# Reviewing a helical minibinder against a *Frischella perrara* effector-binding domain

The binder covers a surface formed by a long helix rich in aromatic and amide side chains, the start of another helix, and a neighboring loop beside acidic strand residues. This surface belongs to the bacterial transcription activator effector binding domain-containing protein of *Frischella perrara*. All structures and binding effects described here are computed, and none has been measured.

Target sequence: MFSNNLQIIGRQTLKKMIGKSIELYTTHHSLDISEQSNNQKIFNLWQQFMVKYYSQLKPFLINENIISLEGTIADNHIRKWAMVEIDDENDNLSKFTELEILTLNSNYFGFTHTGSAIQFNSSFQKSIEYLKTNKIQIDERYPRLEIMHNIYQPDVPLSKEQFWIPIIC

Starting binder sequence: SDEDEREEAYRILARFLRKQFIRFLASIRDDSDDGDDDSDEIIRALVRRFIFYFNMLLKNPGSSSGGSSDIREEIRSLYLILAAAIP

Predicted complex (target, then binder):
């Protein structure tokens, strides 16, 4: 059953990914000049990854999804990843020495947000309430994922993206 | 085919920039204080962010060098989003 912009997928399994990451120091003031520097660094991460590697990686991709990860290192200190999903059995990926391979070994709970990206925070808050109501504890040691198909359009009302929240159980 | 794949990468990158801009606008809307916002500072932040995303689209013209309609549509989309956010 749809609840406005949020659909529940349920427990999710392991993903193997390749990509790049950066560390950022954040503030809670979105208008701060330091947040503009962070936005530039995040853009540079995605530009460097997509421009340099996407075409070379296409033979190894198992789907057309683009994956963003965000993990907390400490208060006001995060890591962000730009990643694509790869086949577990491809040894030829070792030639990408500047990229990192990440395998998620934790438990995840998946949701789908349907709608414009401007409504995403509402869906995210509802997902937190759903986990609390169902006594599912978030595992903040592991990053959250956002998964978008490569035809994703962030300002279209029927656009869909998944987000996976790490959980302890 | 390398050129086609590079253009695909630029199209994905442009959509990512648009997503980030939309989420930035949403964060401003959610963070607006209870009627005591400095509208000049909000407008300046919106203009700086629009200029940033516009410049990023111009510097990465994979789809724009292959199709002027694509970059024009991205610019129009960003303009409409900005106009909706400014009272």
């Amino acid at each position: 059953m749809f609840s406005n912009n949020l659909q529940i997928i349920g427990r999710q399994t392991l993903k193997k990914m390749i990509g790049k990451s950066i560390e950022l120091y954040t503030t809670h003031h979105s208008l701060d000049i330091s947040e503009q520097s962070n936005n530039q660094k995040i853009f540079n991460l995605w530009q460097q990854f997509m421009v340099k590697y996407y075409s070379q990686l296409k033979p190894f991709l198992i789907n057309e999804n683009i994956i963003s990860l965000e993990g907390t290192i400490a208060d006001n200190h995060i890591r962000k990843w730009a990643m694509v999903e790869i086949d577990d059995e491809n040894d030829n990926l070792s030639k990408f020495t500047e990229l990192e391979i990440l395998t998620l070994n934790s438990n995840y709970f998946g949701f789908t947000h349907t709608g414009s990206a401007i409504q995403f925070n509402s869906s995210f808050q509802k997902s937190i309430e759903y986990l609390k109501t169902n006594k599912i504890q978030i595992d903040e040691r592991y990053p959250r994922l956002e998964i978008m198909h490569n035809i994703y359009q962030p300002d279209v009302p029927l656009s869909k993206e998944q987000f996976w929240i790490p959980i302890i159980c | 085919s390398d050129e086609d794949e590079r253009e695909e990468a630029y199209r994905i990158l442009a959509r990512f920039l648009r997503k980030q801009f939309i989420r930035f606008l949403a964060s401003i809307r959610d963070d607006s204080d209870d009627g005591d916002d400095d509208s000049d500072e909000i407008i300046r932040a919106l203009v700086r962010r629009f200029i940033f995303y516009f410049n990023m689209l111009l510097k990465n013209p994979g789809s724009s060098s292959g199709g002027s309609s694509d970059i024009r549509e991205e610019i129009r989309s960003l303009y409409l989003i900005l106009a909706a956010a400014i009272p």

The binder has 87 residues, and its first helix makes most of the initial contacts. Each candidate is built on, and compared with, the current lead, meaning the best design up to that point.

## 1. R49→E

With R49→E in binder helix 2, the modelled interface improves, and this candidate becomes the current lead. The arginine only grazes target Q36 and N39, whereas the glutamate rests against Q36 and Q40 and hydrogen-bonds to Q40. A carboxylate that can reach the amide donors here plausibly suits this polar patch.

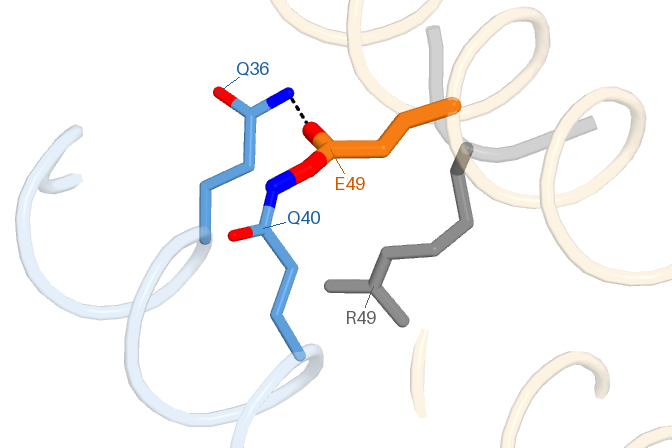
R49→E near target Q36 and Q40, with the binders superposed, the old side chain in gray, the new one in orange and target residues in blue. Throughout, dashed lines are the polar contacts of just the one model drawn; only those that persist from model to model count as bonds in the text.

## 2. R15→K/Q20→V/E49→I

The calculation strongly disfavors R15→K/Q20→V/E49→I, which yields no reliable binding mode. In the current lead, helix 1 residue R15 hydrogen-bonds to the target's N150 backbone, Q20 brushes target I42, and E49 bonds to target Q40. Valine and isoleucine side chains cannot hydrogen-bond, and lysine offers fewer donors than arginine, but the blame cannot be divided among them.

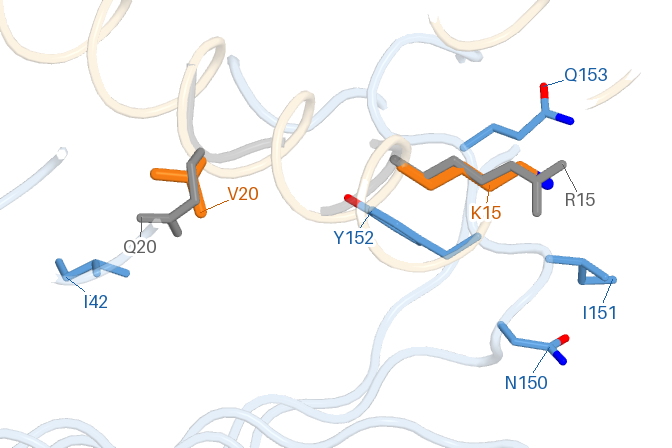
R15→K and Q20→V with target I42, N150, I151, Y152 and Q153.

## 3. F24→Q

F24→Q, in helix 1, is computed to be highly favorable and is carried forward. The phenylalanine hardly reaches target S30 and N39, while the glutamine hydrogen-bonds to N39. Binder E49 now bonds to N39 too, and binder Y53 settles against it, as contacts with target S30 and L31 fall away. The gain probably comes from giving N39 polar partners.

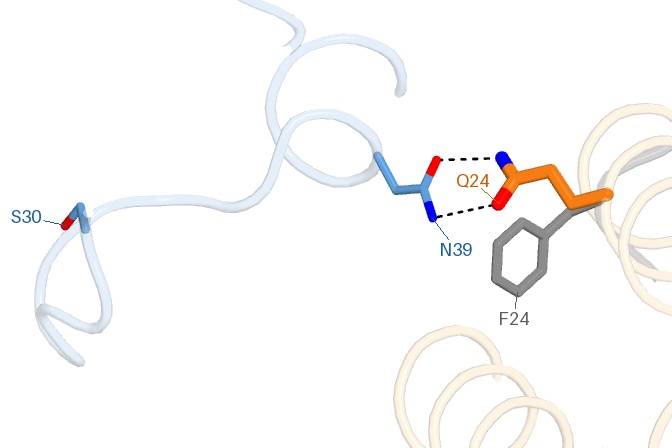
F24→Q beside target S30 and N39.

## 4. R23→L/Y53→A/E74→D

The modelled interface deteriorates with R23→L/Y53→A/E74→D, which alters each of the binder's helices, and the candidate is set aside. L23 still lies against target A117 and F120 but cannot form the arginine's salt bridges to E146 and E161. A53 touches only target F43, giving up the tyrosine's packing on N39 and Q40 and its bond to the Q40 backbone. The shorter D74 loses the hydrogen bond to target Q153. Any of these losses could contribute.

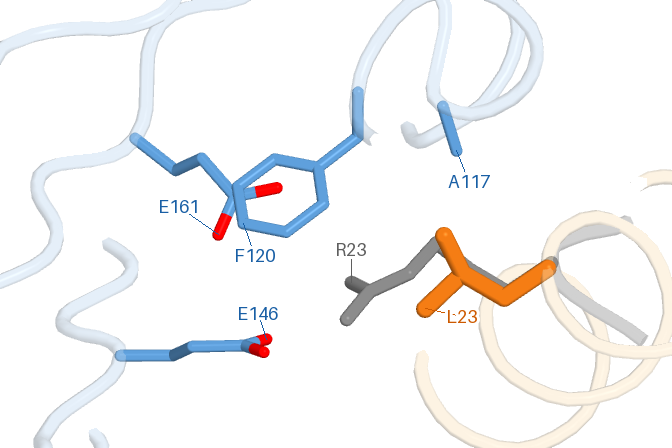
R23→L with target A117, F120, E146 and E161.

## 5. L13→V/F16→Q/I22→L

L13→V/F16→Q/I22→L, all in helix 1, is favored by the calculation and becomes the current lead. V13 keeps target F43 and Q47 and exchanges W46 for M50. Q16 stays on target W46 and trades I42 for M148. Like the isoleucine, L22 lies among target A117, I118, P154 and D155.

Binder E8 gains a hydrogen bond to target Y54, and binder R15 gains one to the Y152 backbone. Smaller side chains may let the helix seat better, though no single substitution can be credited.

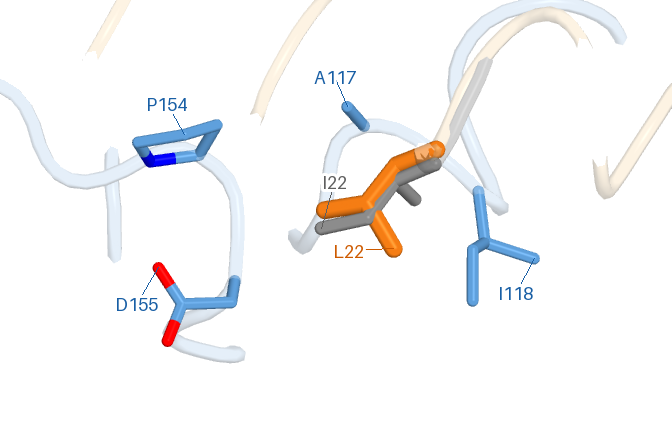
I22→L among target A117, I118, P154 and D155.

## 6. Y10→F/F52→V

Y10→F/F52→V, in helices 1 and 2, improves the modelled interface, and both substitutions are kept. Y10 packs against target V51 and F52 skims Q40, yet neither replacement touches the target consistently. Binder loop residue P61 takes up contact with V51. These small shifts do not explain the gain.

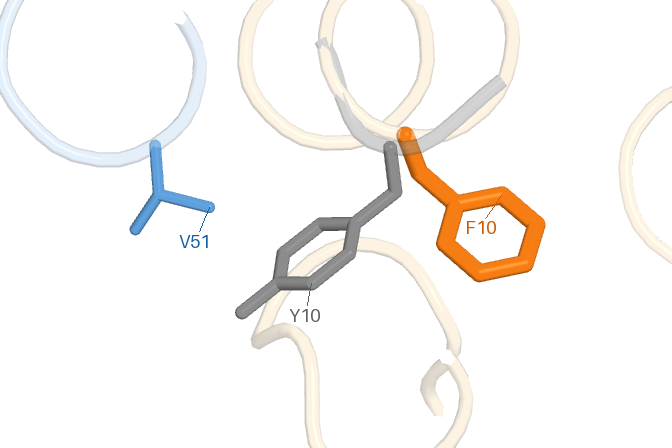
Y10→F near target V51.

## 7. A26→G/D31→I

The calculation is indifferent to A26→G/D31→I, late in helix 1, so the current lead stands. Without the alanine's methyl group, position 26 only grazes target I118, and position 31 has no lasting contact as either residue. The methyl's packing appears dispensable in this combination.

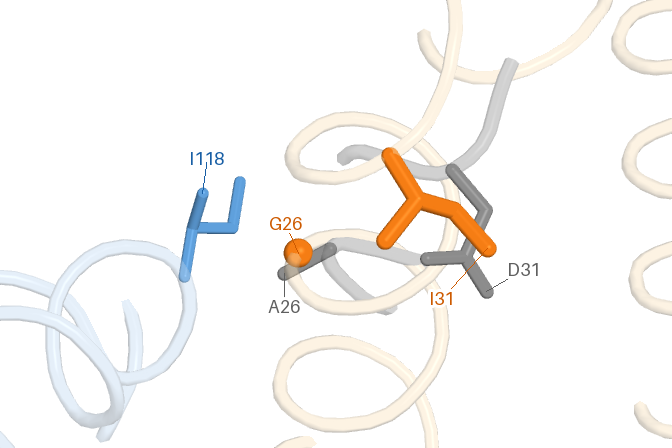
A26→G and D31→I with target I118.

## 8. K19→R

K19→R, midway along helix 1, is computed to be neutral and is not adopted. The arginine retains the lysine's salt bridges to target E146 and E161 and its packing on M148, Y152 and P154. Neighboring binder R23 loses its bridge to E161 and sits near the like-charged target R144. Either long, positive side chain seems to serve this acidic site.

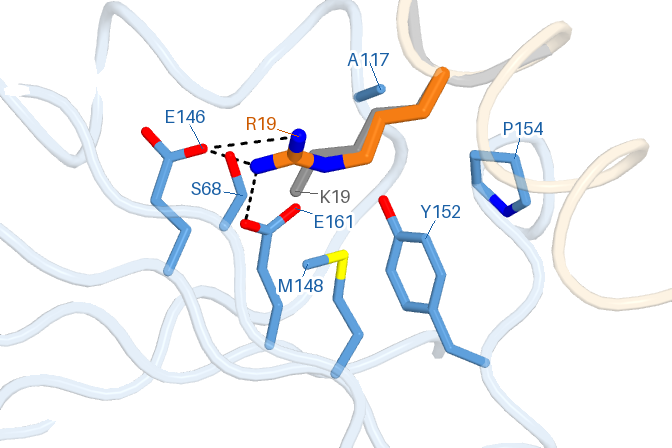
K19→R with target S68, A117, E146, M148, Y152, P154 and E161.

## 9. D31→I

On its own, D31→I leaves the modelled interface about as good as before, and the current lead is retained. Neither aspartate nor isoleucine engages the target steadily from this part of helix 1, which probably explains why exchanging a charge for a hydrophobic group matters so little.

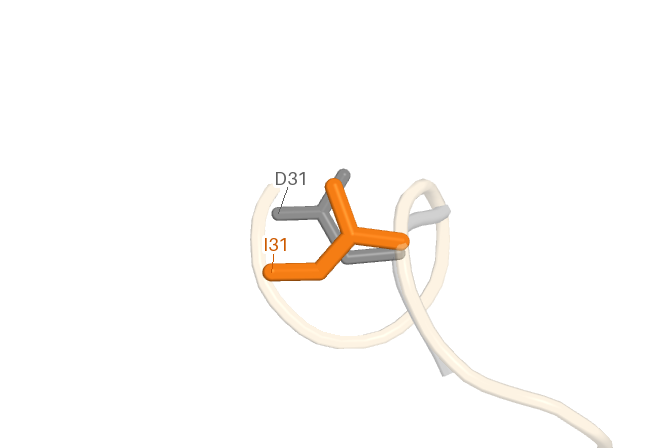
D31→I, with no target residue close enough to draw.

## 10. Q20→H/L22→W

Q20→H/L22→W, in helix 1, is computed to be unfavorable and is dropped. H20 still hydrogen-bonds to target N39 but lacks the glutamine's additional bond to that residue's backbone. W22 gains a hydrogen bond to target D155 while losing contact with P154.

Elsewhere, bonds from binder R15, Q24 and N60 to target Y152, N39 and Q47, respectively, disappear. The bulkier rings may disturb the seating of the helix, although their separate effects are unknown.

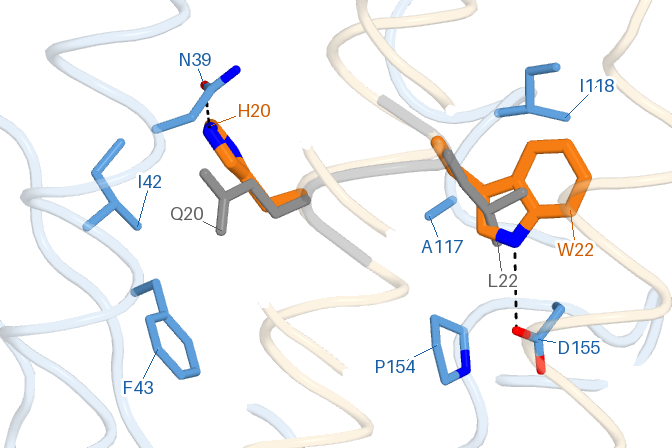
L22→W and Q20→H with target N39, I42, F43, A117, I118, P154 and D155.

## 11. E49→S

The modelled interface deteriorates sharply with E49→S in helix 2, so the glutamate stays. E49 packs against and hydrogen-bonds to target N39. The serine variant docks differently, placing S49 against target W46, Q47 and M50, with a hydrogen bond to Q47. Serine probably lacks the reach and acceptor strength to hold the original arrangement, and its new contacts do not compensate.

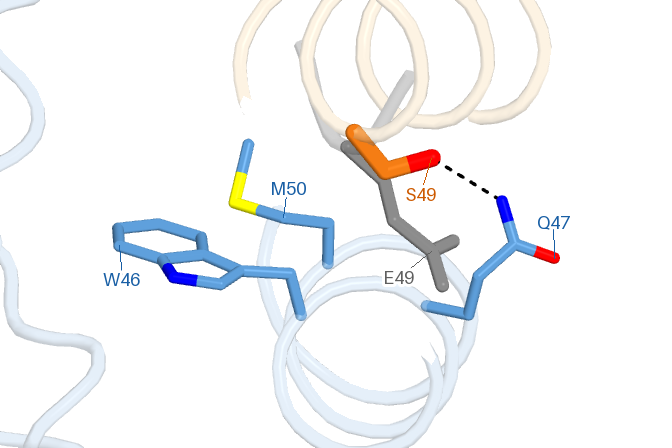
E49→S with the binders superposed, alongside target W46, Q47 and M50.

## 12. K19→M/R23→D/Q24→Y

K19→M/R23→D/Q24→Y, in helix 1, is heavily disfavored by the calculation, which finds no convincing placement for the binder. In the current lead, K19 and R23 pair with target E146 and E161, and Q24 bonds to target N39. The candidate removes one positive charge, reverses the other, and returns an aromatic ring to position 24. Repulsion from the target's glutamates is a plausible cause, but it is not isolated.

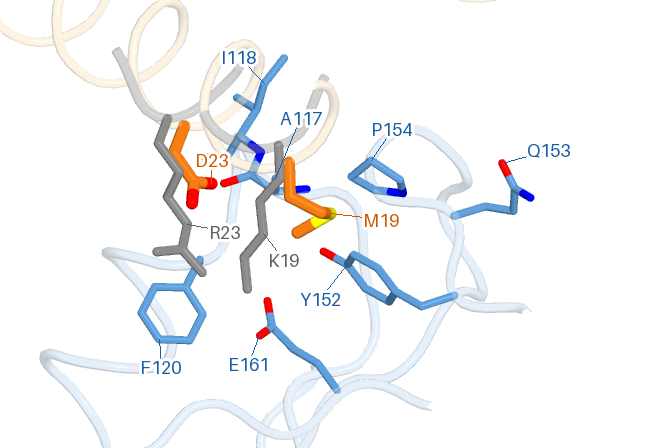
K19→M and R23→D superposed on the current lead's pose, with target A117, I118, F120, Y152, Q153, P154 and E161.

## 13. E74→Y

E74→Y, in helix 3, is neither favored nor disfavored by the calculation and is not kept. The glutamate's hydrogen bond to target Q153 gives way to glancing contact with P154 and D155. Binder R15 and R18 lose hydrogen bonds to the same loop, while binder F10, I12 and V13 gain packing, so the changes may offset one another.

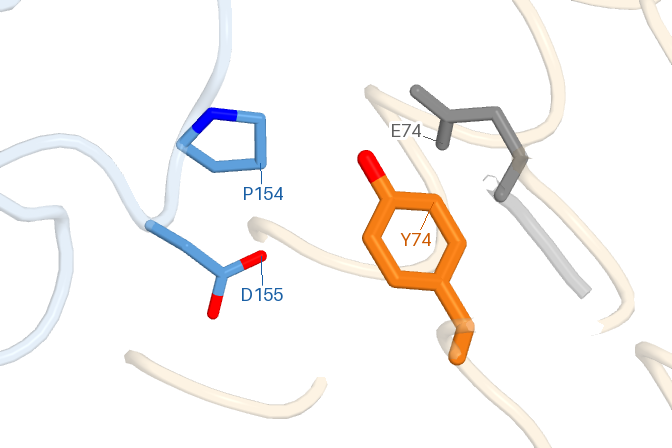
E74→Y with the binders superposed, near target P154 and D155.

## 14. E8→R

Reversing a charge early in helix 1 with E8→R makes no appreciable computed difference, and the current lead remains. E8 hydrogen-bonds to target Y54 and N150 and forms a salt bridge with K58. R8 keeps the packing on Y54 and, although uncomfortably close to K58, pairs with target E64. Having both charges nearby may let this site accept either sign.

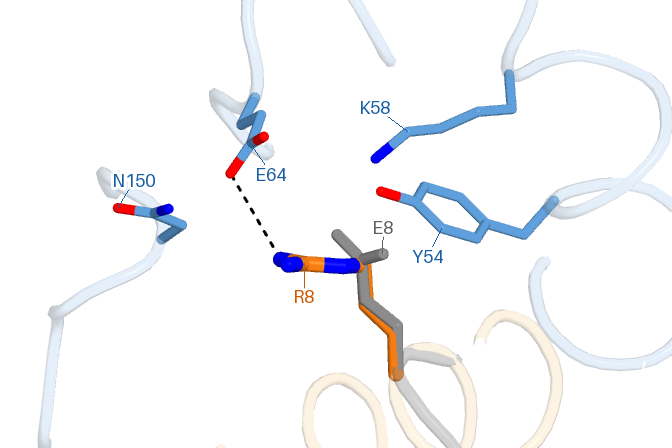
E8→R with target Y54, K58, E64 and N150.

## 15. E5→R

The modelled interface holds level with E5→R, near the start of helix 1, and the substitution is not adopted. Like the glutamate, the arginine lies against target S55 and K58, and it adds contact with P59 and a hydrogen bond to the S55 backbone. At this edge, probably exposed to solvent, the additions seem to be worth little.

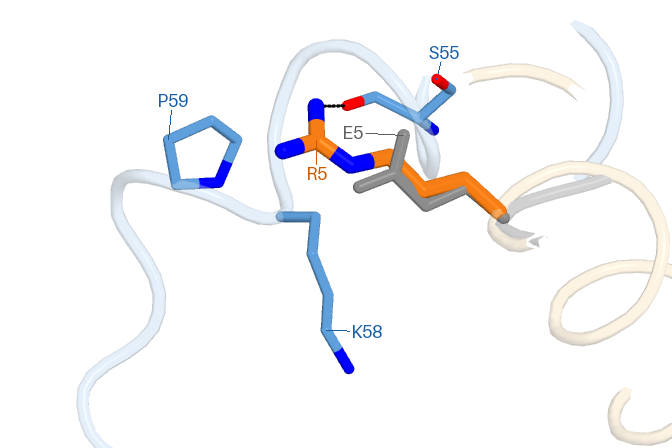
E5→R with target S55, K58 and P59.

## 16. E5→N

E5→N is computed to be about even with the current lead, which is unchanged. The shorter asparagine hydrogen-bonds to target S55 but no longer reaches K58. With negative, positive and neutral side chains faring alike, charge appears unimportant at this end of helix 1.

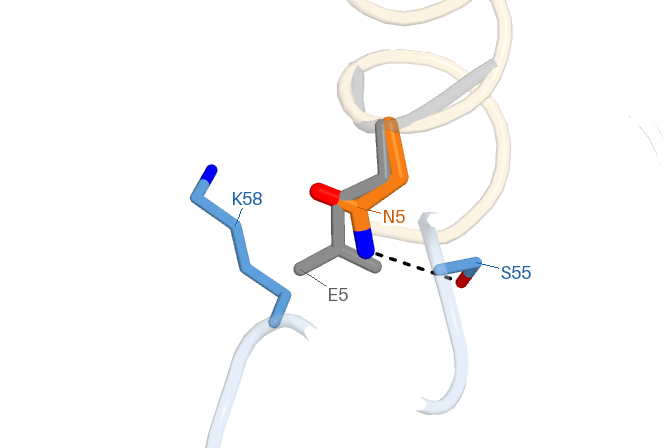
E5→N with target S55 and K58.

## What this target wants from a binder

Candidate 6 is the best design overall, carrying Y10→F/L13→V/F16→Q/I22→L/F24→Q/R49→E/F52→V. Its interface is confidently modelled, and its predicted binding is far better than that of the starting design.

Final binder sequence: SDEDEREEAFRIVARQLRKQFLRQLASIRDDSDDGDDDSDEIIRALVREFIVYFNMLLKNPGSSSGGSSDIREEIRSLYLILAAAIP

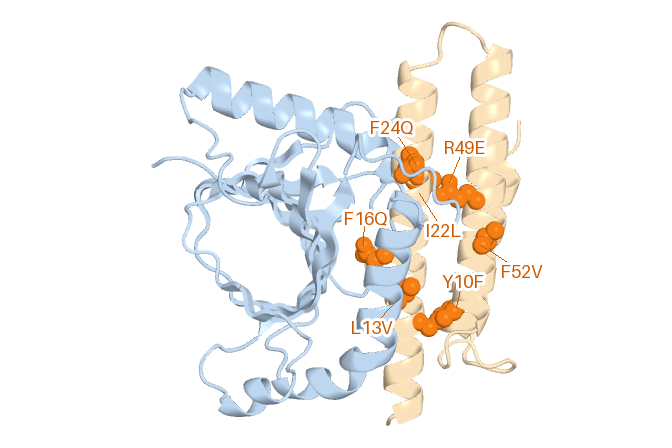
The final complex, with the target in pale blue, the binder in pale orange and side chains that differ from the start as orange spheres.

Above all, the predictions favor polar partners for target N39. Glutamine at binder position 24 and glutamate at 49 have the clearest support, each from a single substitution, and binder Q20 joins the same network.

They also favor long, positive side chains at binder 19 and 23, facing target E146 and E161. Lysine and arginine both serve at 19, while the case for R23 rests on combined substitutions.

Around these sites, the preferred design places binder A9, I12, V13 and L17 along target F43, M50 and Y54, with Q16 on target W46. Binder Y53 covers target N39, Q40 and F43, and L22 fits between target I118 and P154. Binder R15 and R18 hydrogen-bond to the target loop from N150 to Q153. Binder positions 5, 8, 31 and 74 each tolerate a change of character.

The predictions argue against serine or arginine at binder 49 and phenylalanine at 24. With less certainty, they also discourage removing the positive charges at 19 and 23, trimming Y53, and placing rings at 20 and 22 together.